Engineer: The target is a sensor histidine kinase from Cupriavidus, possibly a single domain of it: MVVIFDCRVREDEVPDGLKADMYRVAQEAMNNVVKHAVATEIRVTLQRNANDILLTIQDNGIGFEQLPLSADDASFSGLGLIGMQERVESNGGSFSLQSSQRSGTLVSATWRI

The starting minibinder is: SPEDYLREVVDGSPDGSLEERFYRVIFYAAAAALNNPRNAGHRRENAESFLSGSDNIELFRRYVGDDELVDDLERQAREILAASQ

Folding the sequences together gives this model.
Amino acid sequence: MVVIFDCRVREDEVPDGLKADMYRVAQEAMNNVVKHAVATEIRVTLQRNANDILLTIQDNGIGFEQLPLSADDASFSGLGLIGMQERVESNGGSFSLQSSQRSGTLVSATWRI
Amino acid sequence: SPEDYLREVVDGSPDGSLEERFYRVIFYAAAAALNNPRNAGHRRENAESFLSGSDNIELFRRYVGDDELVDDLERQAREILAASQ
């Protein structure tokens, strides 16, 4: 599995208080990919958009086409997805997940700096 | 263990660059996947993916800073492939 980290920010652009949350989100997203996605590539991008830090984790594996009928059924994606969303939102950030069999999974987390 | 190292990266590892810390997270997640019993049906694919990324192993050696650990996991992945043939 090829992993690409595309870091487009300087160290001093990322508040220290966000770093642990960023690493934990990356850990949980990566765990989901390696457990479920059967991916050959993972791309992790860290960038700044104006006053926001954007972290994305994209894989080319099996997406969540088998997602639950309800958006509230977090049991399919396991406790890792719930933990990622809560961690991002507890710091005032925004979390999104996009998935399809053609594109794999895209986890996006944004924090205002 | 790989899971213990993941906790250290997140919870209290020494300071490092963003790149160093992200590659450590990536490495230990991949290592945990090789050893996860729930991945038994995907062990061959995970081992193939771990070994096929030649740039990954060099990046892991650079940023993990433990060449013996990287070598052990590389050997483990090769053993998985040999056993599945």
């Amino acid at each position: 599995m090829v992993v690409i980290f595309d870091c487009r920010v300087r160290e001093d652009e990322v508040p220290d208080g966000l770093k642990a949350d960023m690493y934990r989100v990356a850990q949980e997203a990566m765990n989901n990919v390696v457990k479920h996605a059967v991916a050959t590539e993972i791309r992790v991008t860290l960038q700044r958009n104006a006053n926001d830090i954007l972290l994305t984790i994209q894989d080319n594996g099996i997406g969540f086409e088998q997602l639950p009928l309800s958006a509230d059924d977090a049991s399919f994606s396991g406790l890792g997805l719930i933990g990622m969303q809560e961690r991002v939102e507890s710091n005032g950030g925004s979390f999104s997940l996009q998935s399809s069999q053609r594109s794999g999974t895209l986890v996006s987390a944004t924090w205002r700096i | 263990s790989p899971e213990d190292y993941l906790r250290e990266v997140v919870d209290g590892s020494p300071d490092g660059s963003l790149e160093e810390r992200f590659y450590r997270v990536i490495f230990y997640a991949a290592a945990a996947a090789l050893n996860n019993p729930r991945n038994a049906g995907h062990r061959r694919e995970n081992a193939e993916s771990f070994l096929s990324g030649s740039d990954n192993i060099e990046l892991f050696r650079r940023y993990v800073g433990d060449d013996e650990l990287v070598d052990d996991l590389e050997r483990q992945a090769r053993e998985i492939l040999a056993a599945s043939q």

Analyst: The structures are modeled rather than measured, so every effect on binding is a prediction.

Engineer: What do R21W and F22Y do in the binder's first helix?

Analyst: Predicted affinity decreases. Binder Arg21 rests against target Tyr23, while binder Phe22 sits among the target's Phe5, Met22, Tyr23, Ala26, Val44 and Leu55. That greasy pocket may tolerate a hydroxyl poorly, but the variant cannot be placed reliably, and either change could be responsible. The starting design remains the reference.

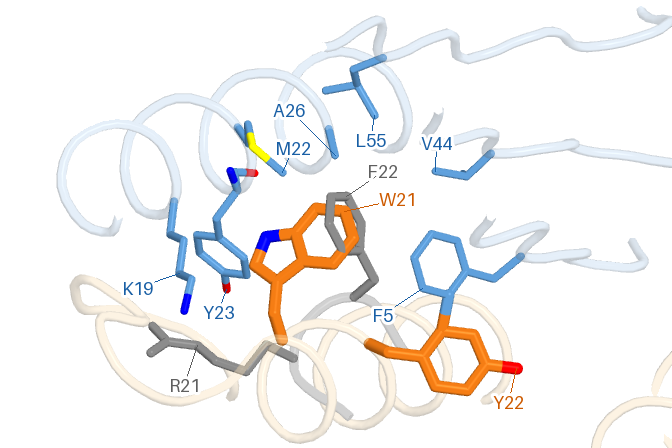
R21W and F22Y near target Phe5, Tyr23 and Leu55, with old side chains gray, new ones orange and target residues blue. These views use one predicted model apiece and draw its polar contacts as dashes; a bond that most other predictions lack is treated as absent in the text.

Engineer: What about S49I in the second helix and N56G in the third?

Analyst: The predicted effect is negative. Binder Ser49 makes a backbone hydrogen bond with target Met1, and binder Asn56 bonds to the backbone of target Met1 and Val3. The new arrangement is uncertain, but isoleucine may crowd this spot, while glycine removes a bonding side chain.

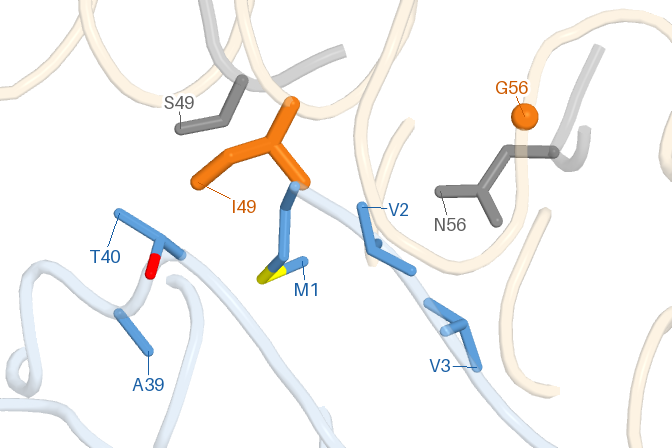
S49I and N56G, overlaid on the reference pose, near target Met1 and Val3.

Engineer: And F22W with the loop change N36W?

Analyst: Predicted affinity is essentially unchanged, so neither is kept. Binder Trp22 retains the pocket contacts except target Tyr23. Binder Trp36 lies against target Val34 and Lys35, where asparagine only grazed the lysine. The binder also shifts, and its gains and losses may cancel.

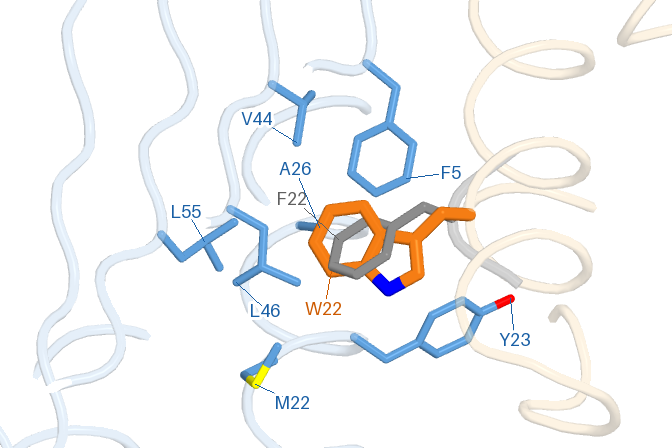
F22W among target Phe5, Met22, Ala26 and Val44.

Engineer: How do F22A and S49D fare?

Analyst: They are predicted to diminish binding, and no dependable placement emerges. Alanine probably leaves the hydrophobic pocket around binder Phe22 underfilled, while aspartate brings a charge to the position beside target Met1. Either could be costly.

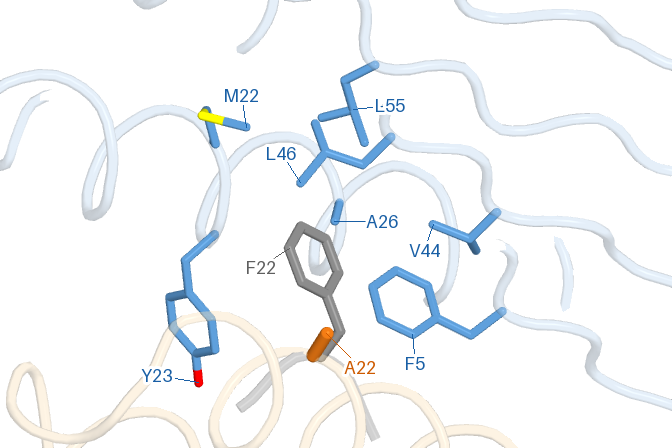
F22A with target Phe5, Tyr23, Val44 and Leu55.

Engineer: Suppose F22H comes with L6I, in the binder's opening loop.

Analyst: Predicted affinity decreases sharply. In the reference, binder Leu6 touches target Gln27 and binder Phe22 fills the pocket; the new contacts are unresolved. Polar histidine plausibly suits that pocket poorly, though the differently branched isoleucine may contribute.

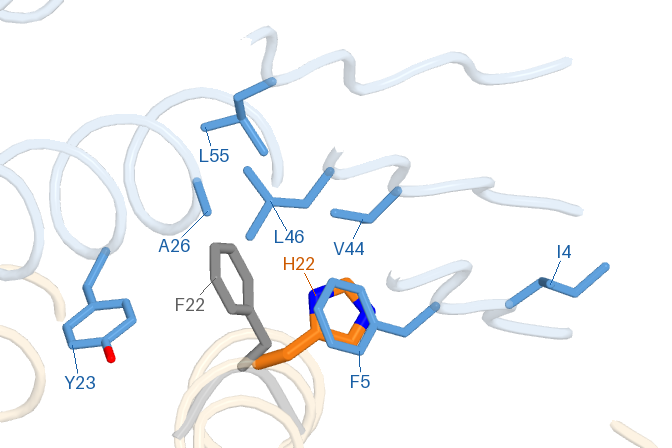
F22H, overlaid on the reference pose, near target Phe5, Tyr23 and Leu55.

Engineer: What happens with V10I in that loop and V25L in the first helix?

Analyst: The predicted effect is about neutral, and the reference stands. Binder residue 10 moves from target Arg24 to Gln27. Binder Leu25 keeps valine's contacts with target Ala26 and Gln27 and also reaches Met30, but the added contact brings no evident benefit.

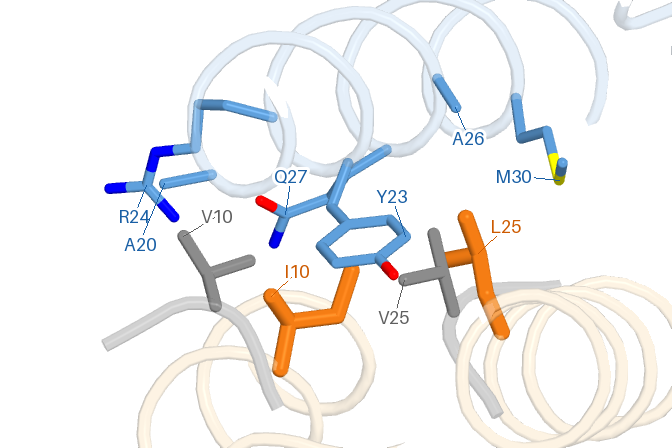
V10I and V25L beside target Arg24, Gln27 and Met30.

Engineer: How about A29L in the first helix and E45D in the second?

Analyst: Predicted affinity decreases. Binder Ala29 meets target Met30, and binder Glu45 meets target Val38. Leucine may be too long for the first site, or aspartate too short for the second, but there is no trustworthy pose to tell.

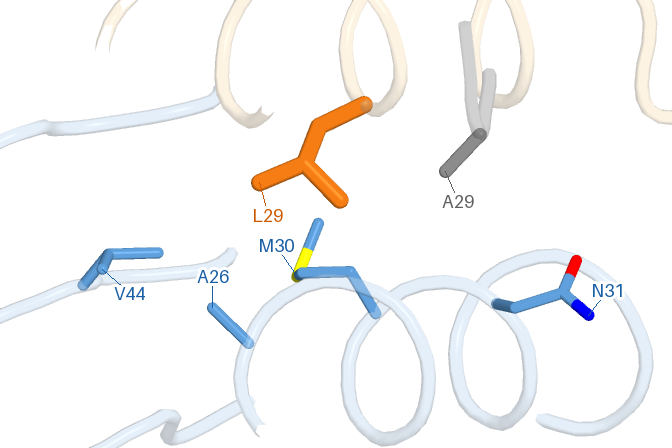
A29L near target Ala26, Met30 and Asn31.

Engineer: What follows from Y23F and I26N, both in the first helix?

Analyst: The pair is predicted to diminish binding. Binder Tyr23 leans on target Phe5 and hydrogen-bonds to its backbone, which a phenylalanine side chain cannot do. Binder Ile26 touches target Val3 and Met30, nonpolar neighbors that probably disfavor asparagine. The variant's own contacts are uncertain.

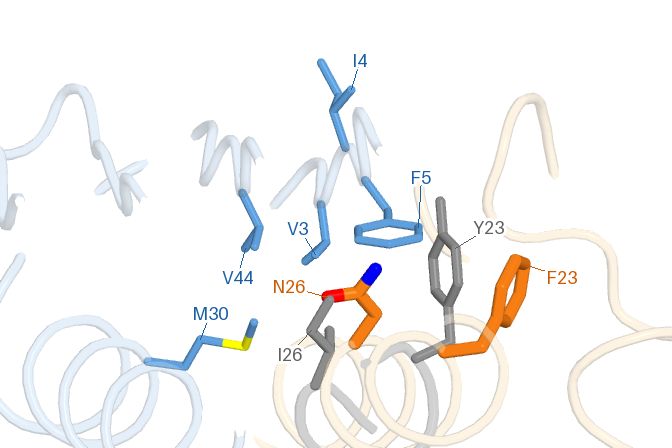
Y23F and I26N with target Val3, Phe5 and Met30.

Engineer: And S49V together with the loop change G53W?

Analyst: The predicted effect is negative, with no well-defined binding position. Binder Ser49 bonds to target Met1 through the backbone, while binder Gly53 has no consistent partner. Branched valine may sit awkwardly in the helix, or tryptophan may distort a loop that needs glycine's flexibility.

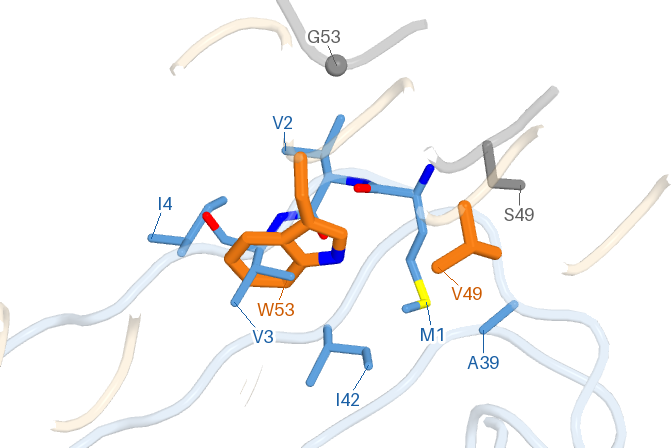
S49V and G53W, overlaid on the reference pose, near target Met1, Val2 and Val3.

Engineer: What do A29V and S49A give?

Analyst: Predicted affinity increases, making this variant the reference. Binder Val29 keeps the contact with target Met30 and offers more nonpolar surface. Binder Ala49 nestles against target Met1 in place of serine's backbone bond. Compact side chains may suit both sites, given the earlier losses with larger ones, though neither change is isolated.

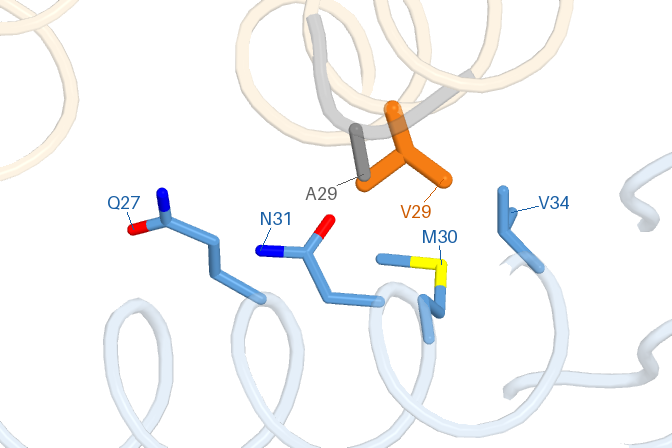
A29V beside target Met30 and Val34.

Engineer: What about L18I and I26L in the first helix?

Analyst: They are predicted to boost binding, and both carry forward. Binder Ile18 preserves the backbone bond to target Glu11, gaining target Phe5 and Met22 while losing Lys19. Binder Leu26 still touches target Val3 and Met30 and adds Phe5. Size is conserved, so a better fit of shape is the likely explanation.

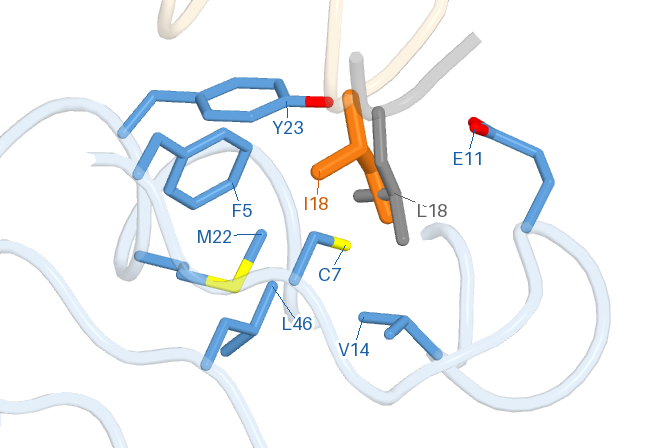
L18I among target Phe5, Glu11, Val14 and Met22.

Engineer: How does N46L, in the second helix, do with N56G?

Analyst: The predicted effect is strongly negative. Binder Leu46 keeps asparagine's backbone bond to target Met1 and adds packing there. Binder Asn56 only brushes target Val3 in this reference, and glycine loses that. These small differences do not explain so large a drop, although glycine could destabilize the third helix.

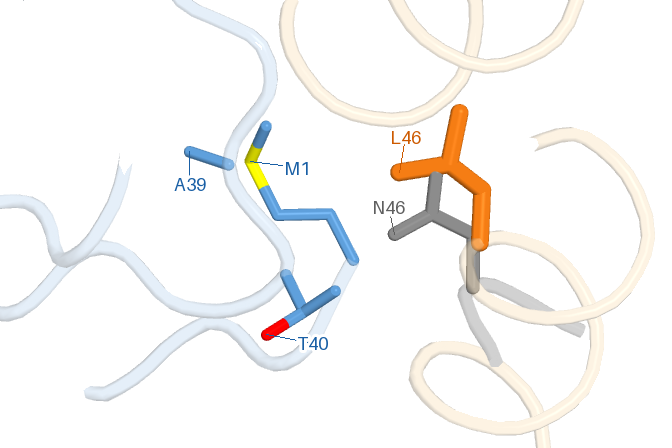
N46L near target Met1, Ala39 and Thr40.

Engineer: What if V25L is paired with E45R?

Analyst: Predicted affinity increases, and the reference takes both changes. Binder residue 25 touches target Met30 before and after, while binder Arg45 has less contact with target Thr40 than glutamate had. The benefit may be indirect: binder Asp11 gains a salt bridge to target Arg24, and binder Tyr28 a hydrogen bond to target Asn31. The earlier variant with V25L is neutral, so leucine alone cannot take the credit.

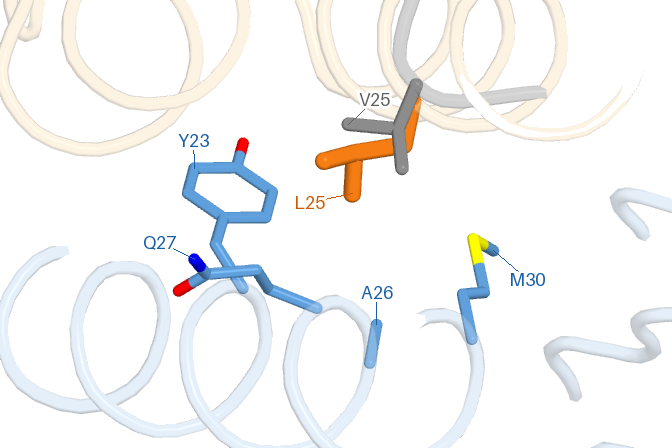
V25L with target Ala26, Gln27 and Met30.

Engineer: And A30V in the first helix with H42Y in the second?

Analyst: The predicted effect is positive, so both stay. Binder Val30 lightly reaches target Met1 and Val3, where alanine had no regular contact. Binder Tyr42 keeps histidine's contact with target Val38, and also touches target Ala39 and hydrogen-bonds to its backbone. Either extension could help.

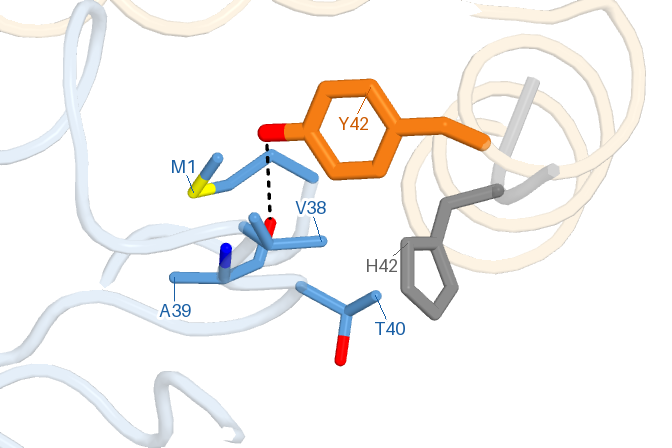
H42Y beside target Val38 and Ala39.

Engineer: What comes of Y28E, in the first helix, and Y42I?

Analyst: This variant is predicted to boost binding and becomes the reference. Binder Glu28 gives up tyrosine's contacts with target Asn31 and Val34, and binder Ile42 keeps target Val38 but loses Ala39. Those losses do not explain the gain. Improved seating might, since binder Phe22 now reaches target Met30 and binder Ala33 reaches target Met1.

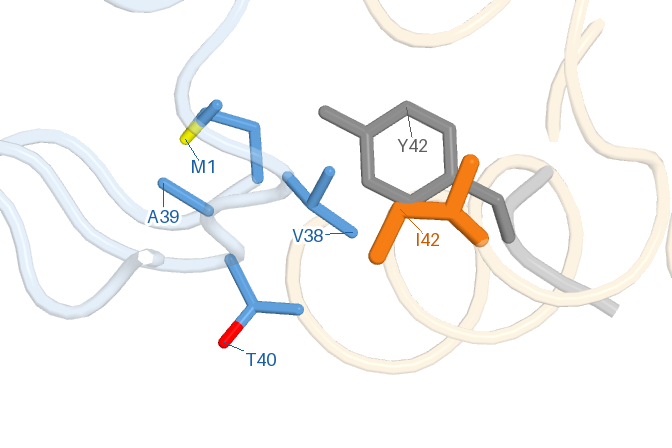
Y42I near target Val38, Ala39 and Thr40.

Engineer: How about I42Y with N46L?

Analyst: Predicted affinity decreases steeply, so neither is kept. Binder Tyr42 regains its bond to target Ala39. In this reference, however, binder Asn46 hydrogen-bonds through its side chain to the backbone of target Met1 and Ala39, and touches target Thr40. Leucine retains only the backbone bond and packing with target Met1. Both variants containing N46L fall heavily, which points to the lost amide, though each carries another change.

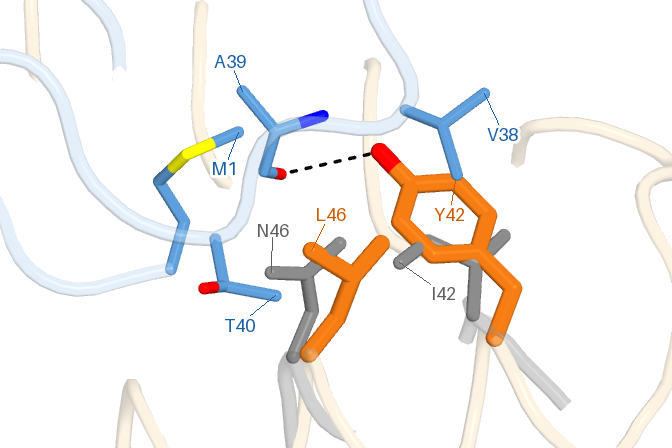
I42Y and N46L with target Met1, Val38, Ala39 and Thr40.

Engineer: Which design is best overall?

Analyst: The one carrying L18I, V25L, I26L, Y28E, A29V, A30V, H42I, E45R and S49A. Its predicted affinity is far above the starting design's, and its interface is modeled with confidence. Its sequence is: SPEDYLREVVDGSPDGSIEERFYRLLFEVVAAALNNPRNAGIRRRNAEAFLSGSDNIELFRRYVGDDELVDDLERQAREILAASQ

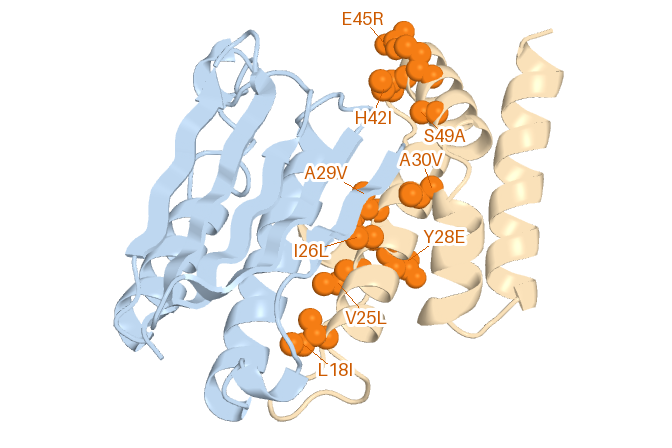
The final complex, with the target pale blue, the binder pale orange and side chains that differ from the start as orange spheres.

Engineer: What does this target want from a binder?

Analyst: The predictions favor a hydrophobic face on the first helix. At its center, binder Phe22 occupies the pocket formed by target Phe5, Met22, Tyr23, Ala26, Met30, Val44 and Leu55. Aliphatic side chains flank it: binder Ile18 against target Phe5 and Val14, and binder Leu25, Leu26 and Val29 around target Met30. On the second helix, they favor a small Ala49 against target Met1, and binder Ile42 against target Val38.

They also favor polar side chains where the target offers its backbone, with binder Asn46 bonding to target Met1 and Ala39, and binder Asn56 to target Val3. Binder Asp11 adds a salt bridge to target Arg24.

Because the changes come in pairs, individual warnings remain inferences. In the binder, the predictions argue against replacing either asparagine, shrinking Phe22 or swapping it for histidine or tyrosine, making position 26 polar, or going larger than valine at 29 or serine at 49. Added contacts alone do not reliably raise predicted affinity.